Reading a minibinder interface, swap by swap

A tyrosine on a strand of the target offered both its backbone and its ring to a strand of a 64-residue minibinder. The target was a Microbacteriaceae protein annotated "Septum formation", possibly a single domain of it.

Target sequence: MPTTTQRGLTPLAATASLMFGLFALTGCSVLDTVMPKDEAVRDDKTSEVTEAGQADVFTIAVGDCFNDVDAEEISEVPVVPCDQPHDYEAYSAFDLAGDEFPGDEAVTQQAGDGCTPPFAEFNGVSYDDSTLYLGYLLPTEDSWTQQDDREVLCYIYEENVQTTGTLKGAAR

Starting binder: QSSSSSSNDRRLYFQPLIEYIDENGEIQEAPFGVPDPEELTDEEIIRMFSEEYGVPEPNIKIKK

The two are predicted to dock like this:
Amino acid sequence: MPTTTQRGLTPLAATASLMFGLFALTGCSVLDTVMPKDEAVRDDKTSEVTEAGQADVFTIAVGDCFNDVDAEEISEVPVVPCDQPHDYEAYSAFDLAGDEFPGDEAVTQQAGDGCTPPFAEFNGVSYDDSTLYLGYLLPTEDSWTQQDDREVLCYIYEENVQTTGTLKGAAR
Amino acid sequence: QSSSSSSNDRRLYFQPLIEYIDENGEIQEAPFGVPDPEELTDEEIIRMFSEEYGVPEPNIKIKK
Repeated sequence: MPTTTQRGLTPLAATASLMFGLFALTGCSVLDTVMPKDEAVRDDKTSEVTEAGQADVFTIAVGDCFNDVDAEEISEVPVVPCDQPHDYEAYSAFDLAGDEFPGDEAVTQQAGDGCTPPFAEFNGVSYDDSTLYLGYLLPTEDSWTQQDDREVLCYIYEENVQTTGTLKGAAR
Repeated sequence: QSSSSSSNDRRLYFQPLIEYIDENGEIQEAPFGVPDPEELTDEEIIRMFSEEYGVPEPNIKIKK
């Protein structure tokens, strides 16, 4: 009458439980290896950046704050919450018209024409009279042709320093 | 074929303000969009403006 036959099955069940427990723990404590740690995080309701990181250049929108990239043509930019130090703040966006790519000079001229009036409204002082600067994100010929990209995104910045908070209404 | 970029790229541009002397000898201002001005010298920006606007380089300077 050896009830001791039960002893041989217990070690196998316990081993299987420990392996299953390790899988459950990976779901909680190792989430940073599942989530790309270099991607920005946005609020699901407002789309505001809540955690700094890289963002696809096509996802940058009015109200975003972001940092410079040392390149003319870029696919990603570092975005940050606007209450943290940043290089640039997006203040306006508009689409260029037409089916055919108008050429780099025409795109740039239209961007300047379209970004300058909203700069005065955003800042409170016109670009020509301001101590602040503007720039823009533009379509390339490839993004125009392949992605149907038409967007000009206008941004405002301070020379040689980062900004914390918004420049809206800075009047300088 | 895409030469320097993919269709997933956009251009990052800046807008210096140029001061120049026109054909009448009068001082004028014009915004002028360029790629990253830290990669361009003032002489390069002035040359680009001169080529586009037809103003002699000695008559051009960067205001901001």

All structures and binding outcomes here were predicted by computer, not measured.

That tyrosine, target Y136, paired backbones with binder Y13 and hydrogen-bonded to binder Q15. Just before this first binder strand, R10 reached into a partly hydrophobic, partly acidic patch of the target. Each design was made from the baseline, the best binder up to that point, and its swaps were carried forward only where stated.

Carrying P35→V in a loop, the binder was predicted to bind less readily. Valine lay against target E72 just as proline had, so the contacts did not explain the loss. Proline's rigid ring may have helped shape the loop.

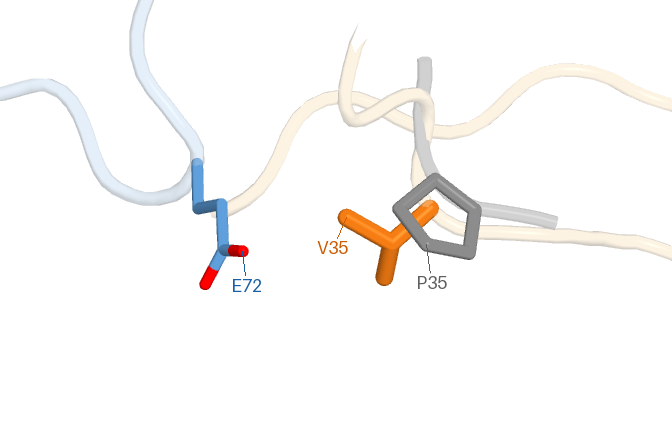
P35→V beside target E72, with the old side chain gray, the new one orange and the target blue. Each close-up shows one of several predicted models, with close polar atoms joined by dashes; a bond that most other predictions lack is treated as absent in the text.

Introduced into the first strand, L12→I left predicted affinity about the same. Isoleucine kept leucine's backbone bond to target E72 and its contacts with target I74, L137 and Y155. It also leaned on E72, to no evident advantage.

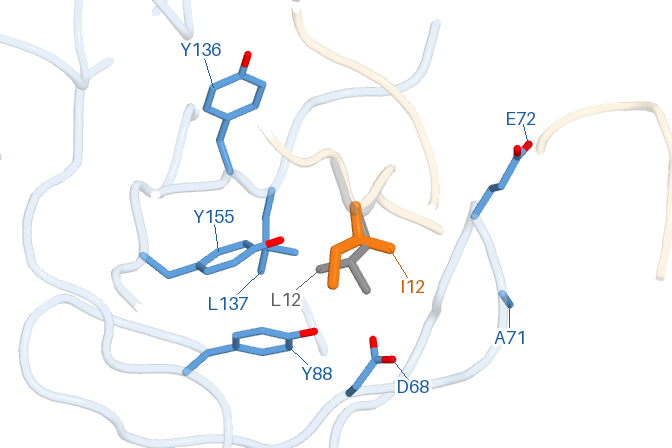
L12→I among target E72, L137 and Y155.

For the variant with L17→F and E23→K, modelled binding was far weaker than the baseline's. Binder L17, in the first strand, had rested on target D128, while loop residue E23 had no lasting partner. The variant could not be placed reliably on the target, so the cause remained unclear.

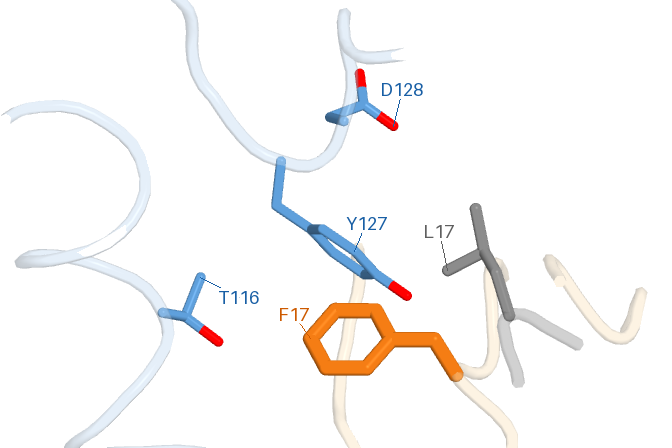
L17→F near target T116, Y127 and D128.

The loop swaps P35→R and E39→K appeared detrimental to predicted binding. Lysine removed a like-charge pairing with target D70 but found no partner, and arginine traded proline's contact with target E72 for a brush with target D104. Binder L12 also lost its backbone bond to E72. Adding positive charge near an acidic surface was not enough.

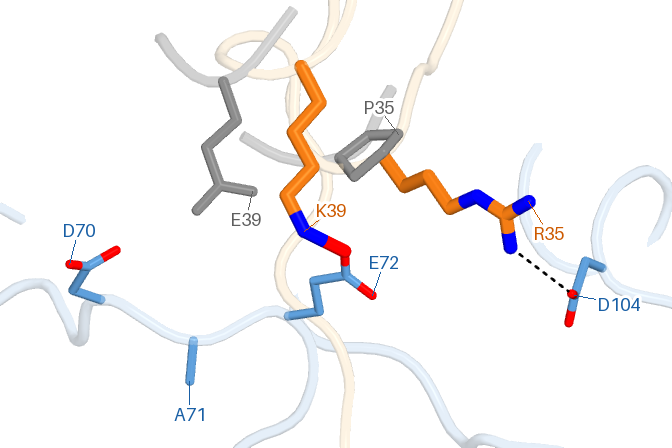
P35→R and E39→K near target D70, E72 and D104.

With L12→K and Y13→D, the computed interaction lost much of its strength, and no dependable bound arrangement emerged. These strand positions had covered target I74, Y136, L137, L138 and Y155. Burying charges against such a hydrophobic surface probably cost too much, though neither swap was tested alone.

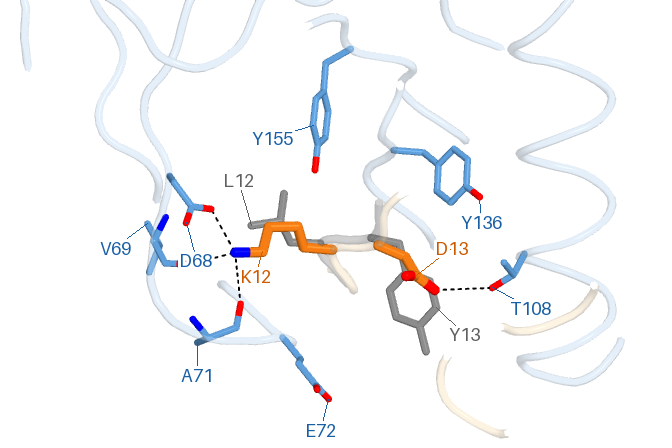
L12→K and Y13→D near target E72, T108, Y136 and Y155.

Bearing S4→E and D9→G in its opening loop, the binder was expected to bind much as before. Position 4 stayed free of the target. Glycine shed aspartate's contacts with target E73 and I74, including the repulsion from E73, and its backbone bonded to target T140. Binder S7 and N8 lost their contacts, so gains and losses may have cancelled.

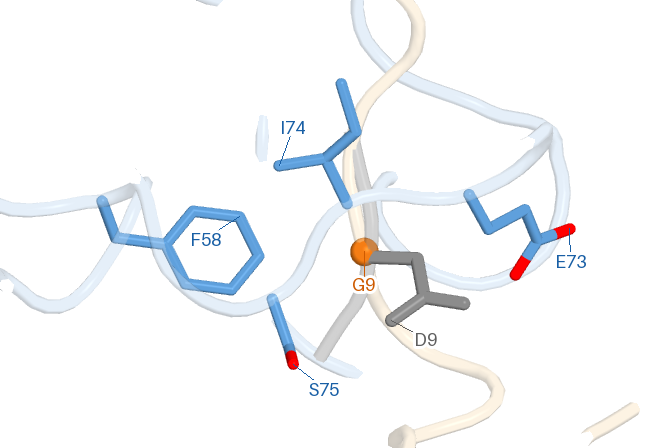
D9→G near target E73, I74 and S75.

Introduced together, D9→L and L17→R severely compromised predicted affinity. Aspartate had sat against target E73 and I74, and leucine against target D128. Arginine might seem a natural partner for D128, but there was no trustworthy complex in which to examine either swap.

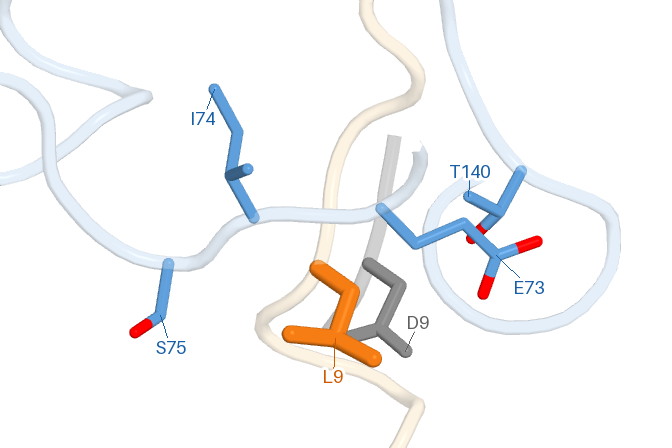
D9→L near target E73, I74 and T140.

For the variant with S7→P and E52→Q, modelled binding was stronger, and it became the baseline. Proline kept serine's contacts with target D142 and Q146, perhaps stiffening the loop, and binder S5 gained a hydrogen bond to D142. In the binder's helix, neutral glutamine settled against target E105, where glutamate had faced a like charge.

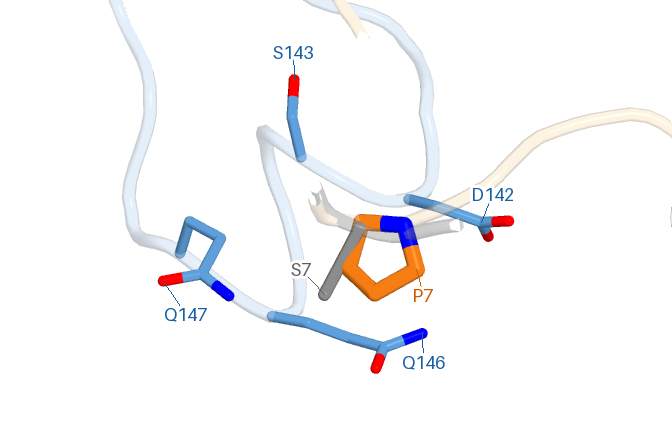
S7→P beside target D142, Q146 and Q147.

Together, E38→K and K64→L appeared highly detrimental to predicted binding. Binder K64, ending the third strand, had hydrogen-bonded to the backbone of target Y127, S130 and L132. Leucine's side chain cannot do that, and the residue held only target Y133. This seemed the likelier cause, since the new loop lysine merely grazed target D68, where glutamate had met a like charge.

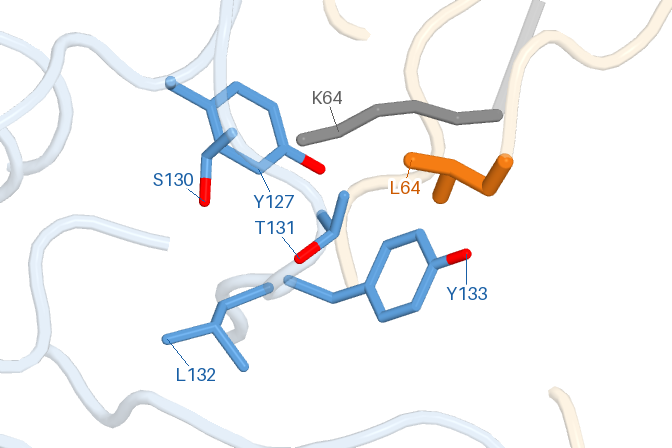
K64→L near target Y127, S130, L132 and Y133.

With R10→Y and K64→Q, the computed interaction fell far below the baseline's, leaving no credible bound structure. Binder R10 had lain against target V57, F58, L137 and L138 while forming salt bridges with target D149 and E151. Tyrosine could not supply those bridges, and glutamine lacked the charged tip that K64 had offered the target's backbone. Either loss could have mattered.

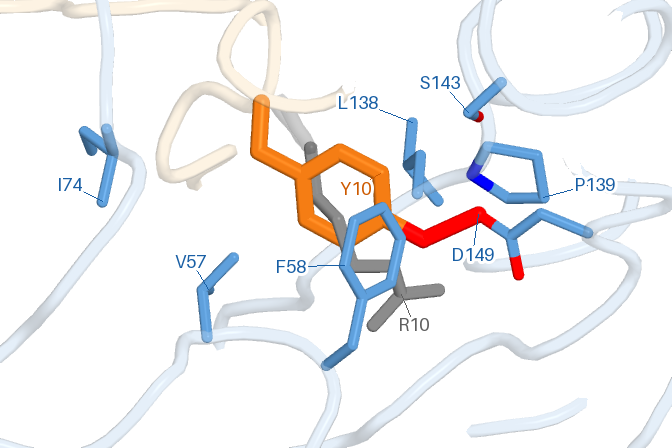
R10→Y among target V57, F58, L138 and D149.

Carrying Q15→T and L17→I in its first strand, the binder was predicted to bind far less readily. Threonine kept the backbone pairing with target L134 and added hydrogen bonds to target Y127 and L134, but lost glutamine's bond to target Y136. Position 17 shifted from target D128 to Y127. With contacts gained as well as lost, the size of the drop was hard to explain.

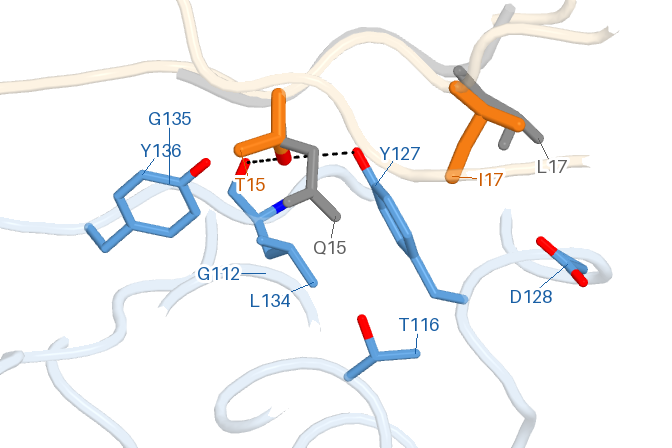
Q15→T and L17→I near target Y127, D128, L134 and Y136.

Introduced into the current baseline, L12→I conserved predicted affinity. Isoleucine retained the contacts with target L137 and Y155 and added packing against target E72 and I74. Again, either aliphatic side chain seemed to serve.

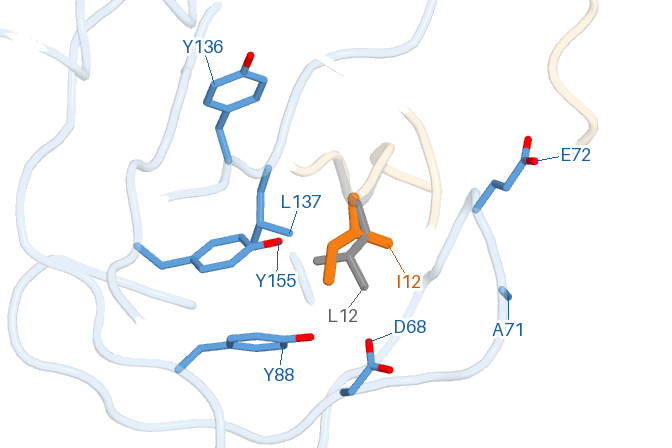
L12→I beside target E72, L137 and Y155.

For the variant with F14→G and L17→I, modelled binding was on par with the baseline's. Binder F14 had laid its ring against target Y88, Y155 and Y157, whereas glycine only skimmed the surface. Isoleucine again moved from target D128 to Y127. Its tolerance here pointed to Q15→T as the earlier culprit, without proving it.

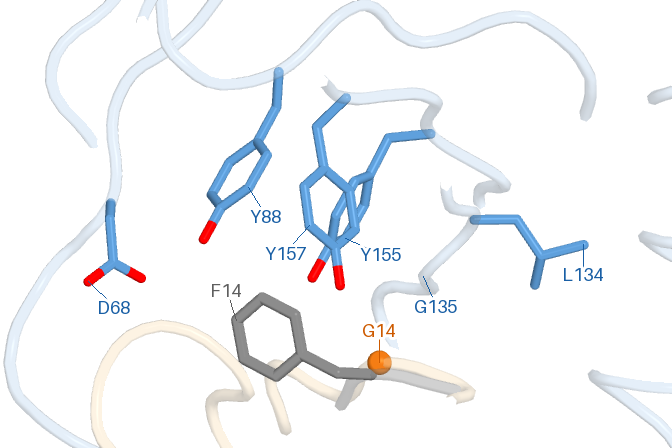
F14→G near target Y88, Y155 and Y157.

The pair P7→S and L12→I appeared inconsequential for predicted binding. Serine touched target D142 and Q146 as proline had, and isoleucine again added packing against target E72 and I74. Since L12→I alone was neutral, proline looked dispensable, suggesting that E52→Q had supplied the earlier gain.

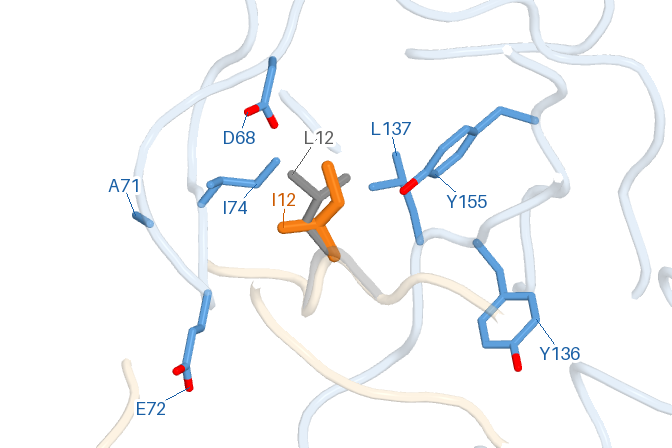
L12→I among target E72, I74, L137 and Y155.

With R11→G, the computed interaction kept the baseline's strength. This first-strand position lost salt bridges to target E72, E73 and D104 but retained its backbone pairing with target L138. Surface salt bridges often contribute little because water competes for the charges, which may have applied here.

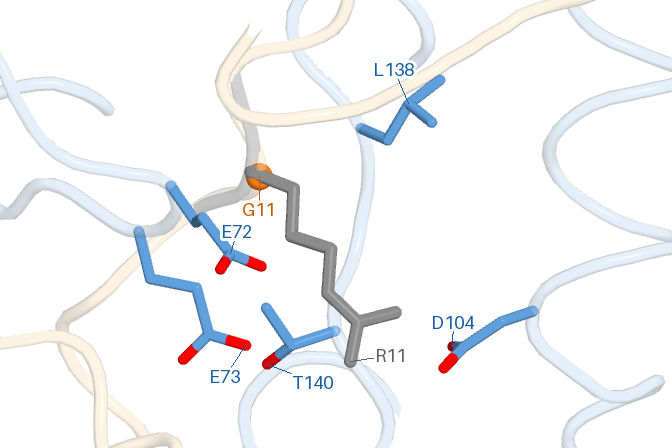
R11→G near target E72, E73, D104 and L138.

Bearing Q15→N and P31→Y, the binder was expected to bind more readily, and it became the baseline. The shorter amide preserved glutamine's hydrogen bonds with target Y127, L134 and Y136. On the second strand, where proline had made no lasting contact, tyrosine spread over target G112, T116, Y127 and D128 and hydrogen-bonded to D128. That new patch plausibly drove the gain, although the swaps were not separated.

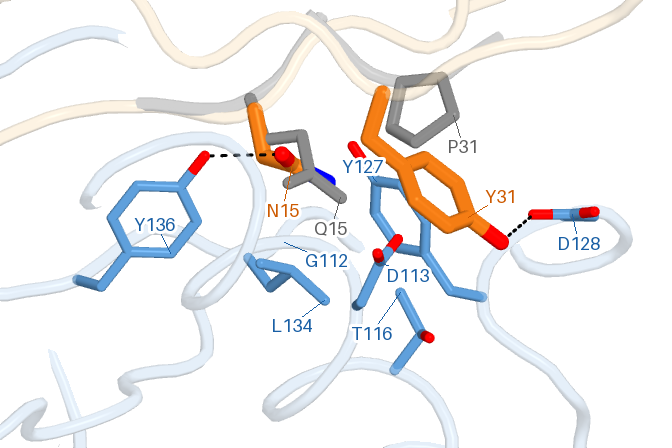
Q15→N and P31→Y near target G112, T116, Y127, D128 and Y136.

Introduced into the first strand, P16→K improved predicted affinity and was carried forward. Both residues only brushed target Y127, but binder F14 gained contacts with target Y88 and Y155, and binder N15 gained a hydrogen bond to Y127. Proline fits strands poorly, so replacing it may have let its neighbours settle.

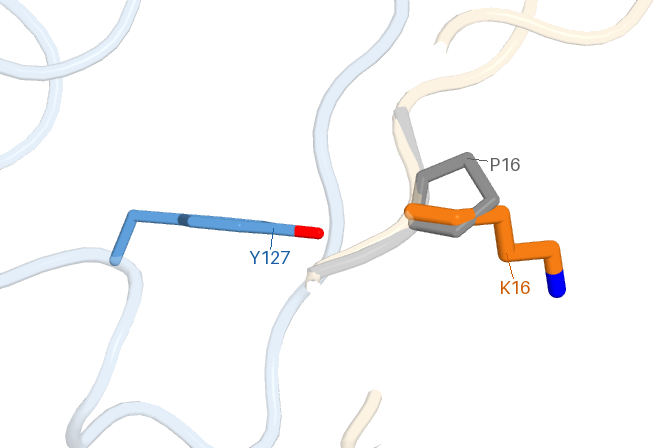
P16→K beside target Y127.

For the variant with F14→K and Y53→I, modelled binding roughly matched the baseline's. Lysine still lay against target Y88 and Y157, presumably using its long hydrocarbon stem, but lost target Y155. In the binder's helix, isoleucine gave up only a glancing contact with target Q109.

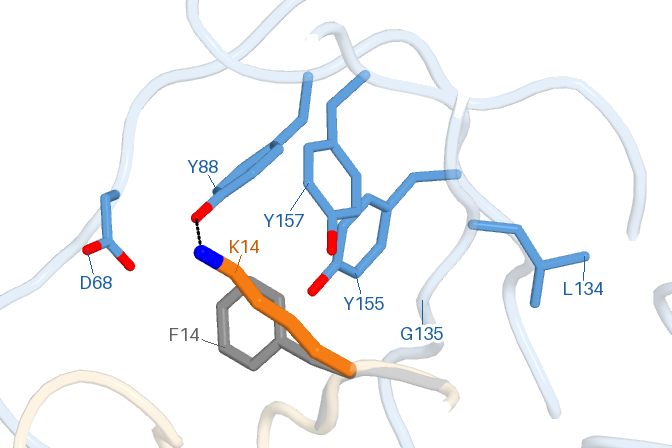
F14→K near target Y88, Y155 and Y157.

The best design overall combined S7→P, Q15→N, P16→K, P31→Y and E52→Q. It was predicted to bind far better than the starting binder, with a confidently modelled interface.

Final binder: QSSSSSPNDRRLYFNKLIEYIDENGEIQEAYFGVPDPEELTDEEIIRMFSEQYGVPEPNIKIKK

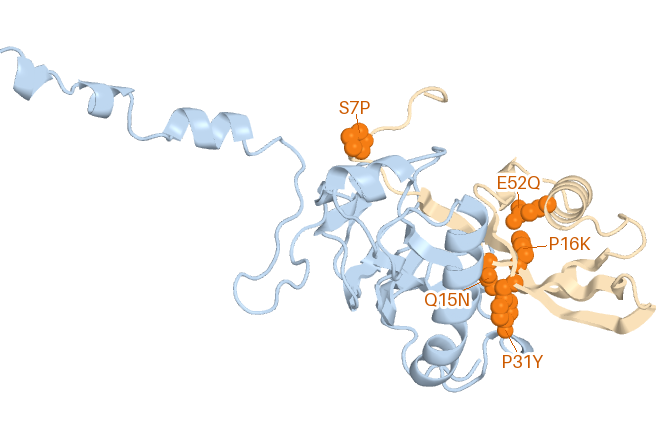
The final complex, with the target pale blue, the binder pale orange and the side chains that differ from the start as orange spheres.

The predictions favored a binder strand whose backbone paired with target L134, Y136 and L138. Along it, they favored leucine or isoleucine at 12, tyrosine at 13, an amide at 15 that reached target Y136, and lysine over proline at 16. The likely anchors were binder R10, bridging to target D149 and E151, and binder K64, holding the backbone of target Y127, S130 and L132. Tyrosine at 31 widened the interface, and glutamine at 52 suited target E105. Most of these preferences were inferred from paired swaps.

Binder positions 11 and 14 tolerated drastic changes despite their contacts. The predictions argued against replacing binder P35 and, less certainly, against charges at 12 and 13, threonine at 15, phenylalanine or arginine at 17, and giving up the positive side chains at 10 and 64.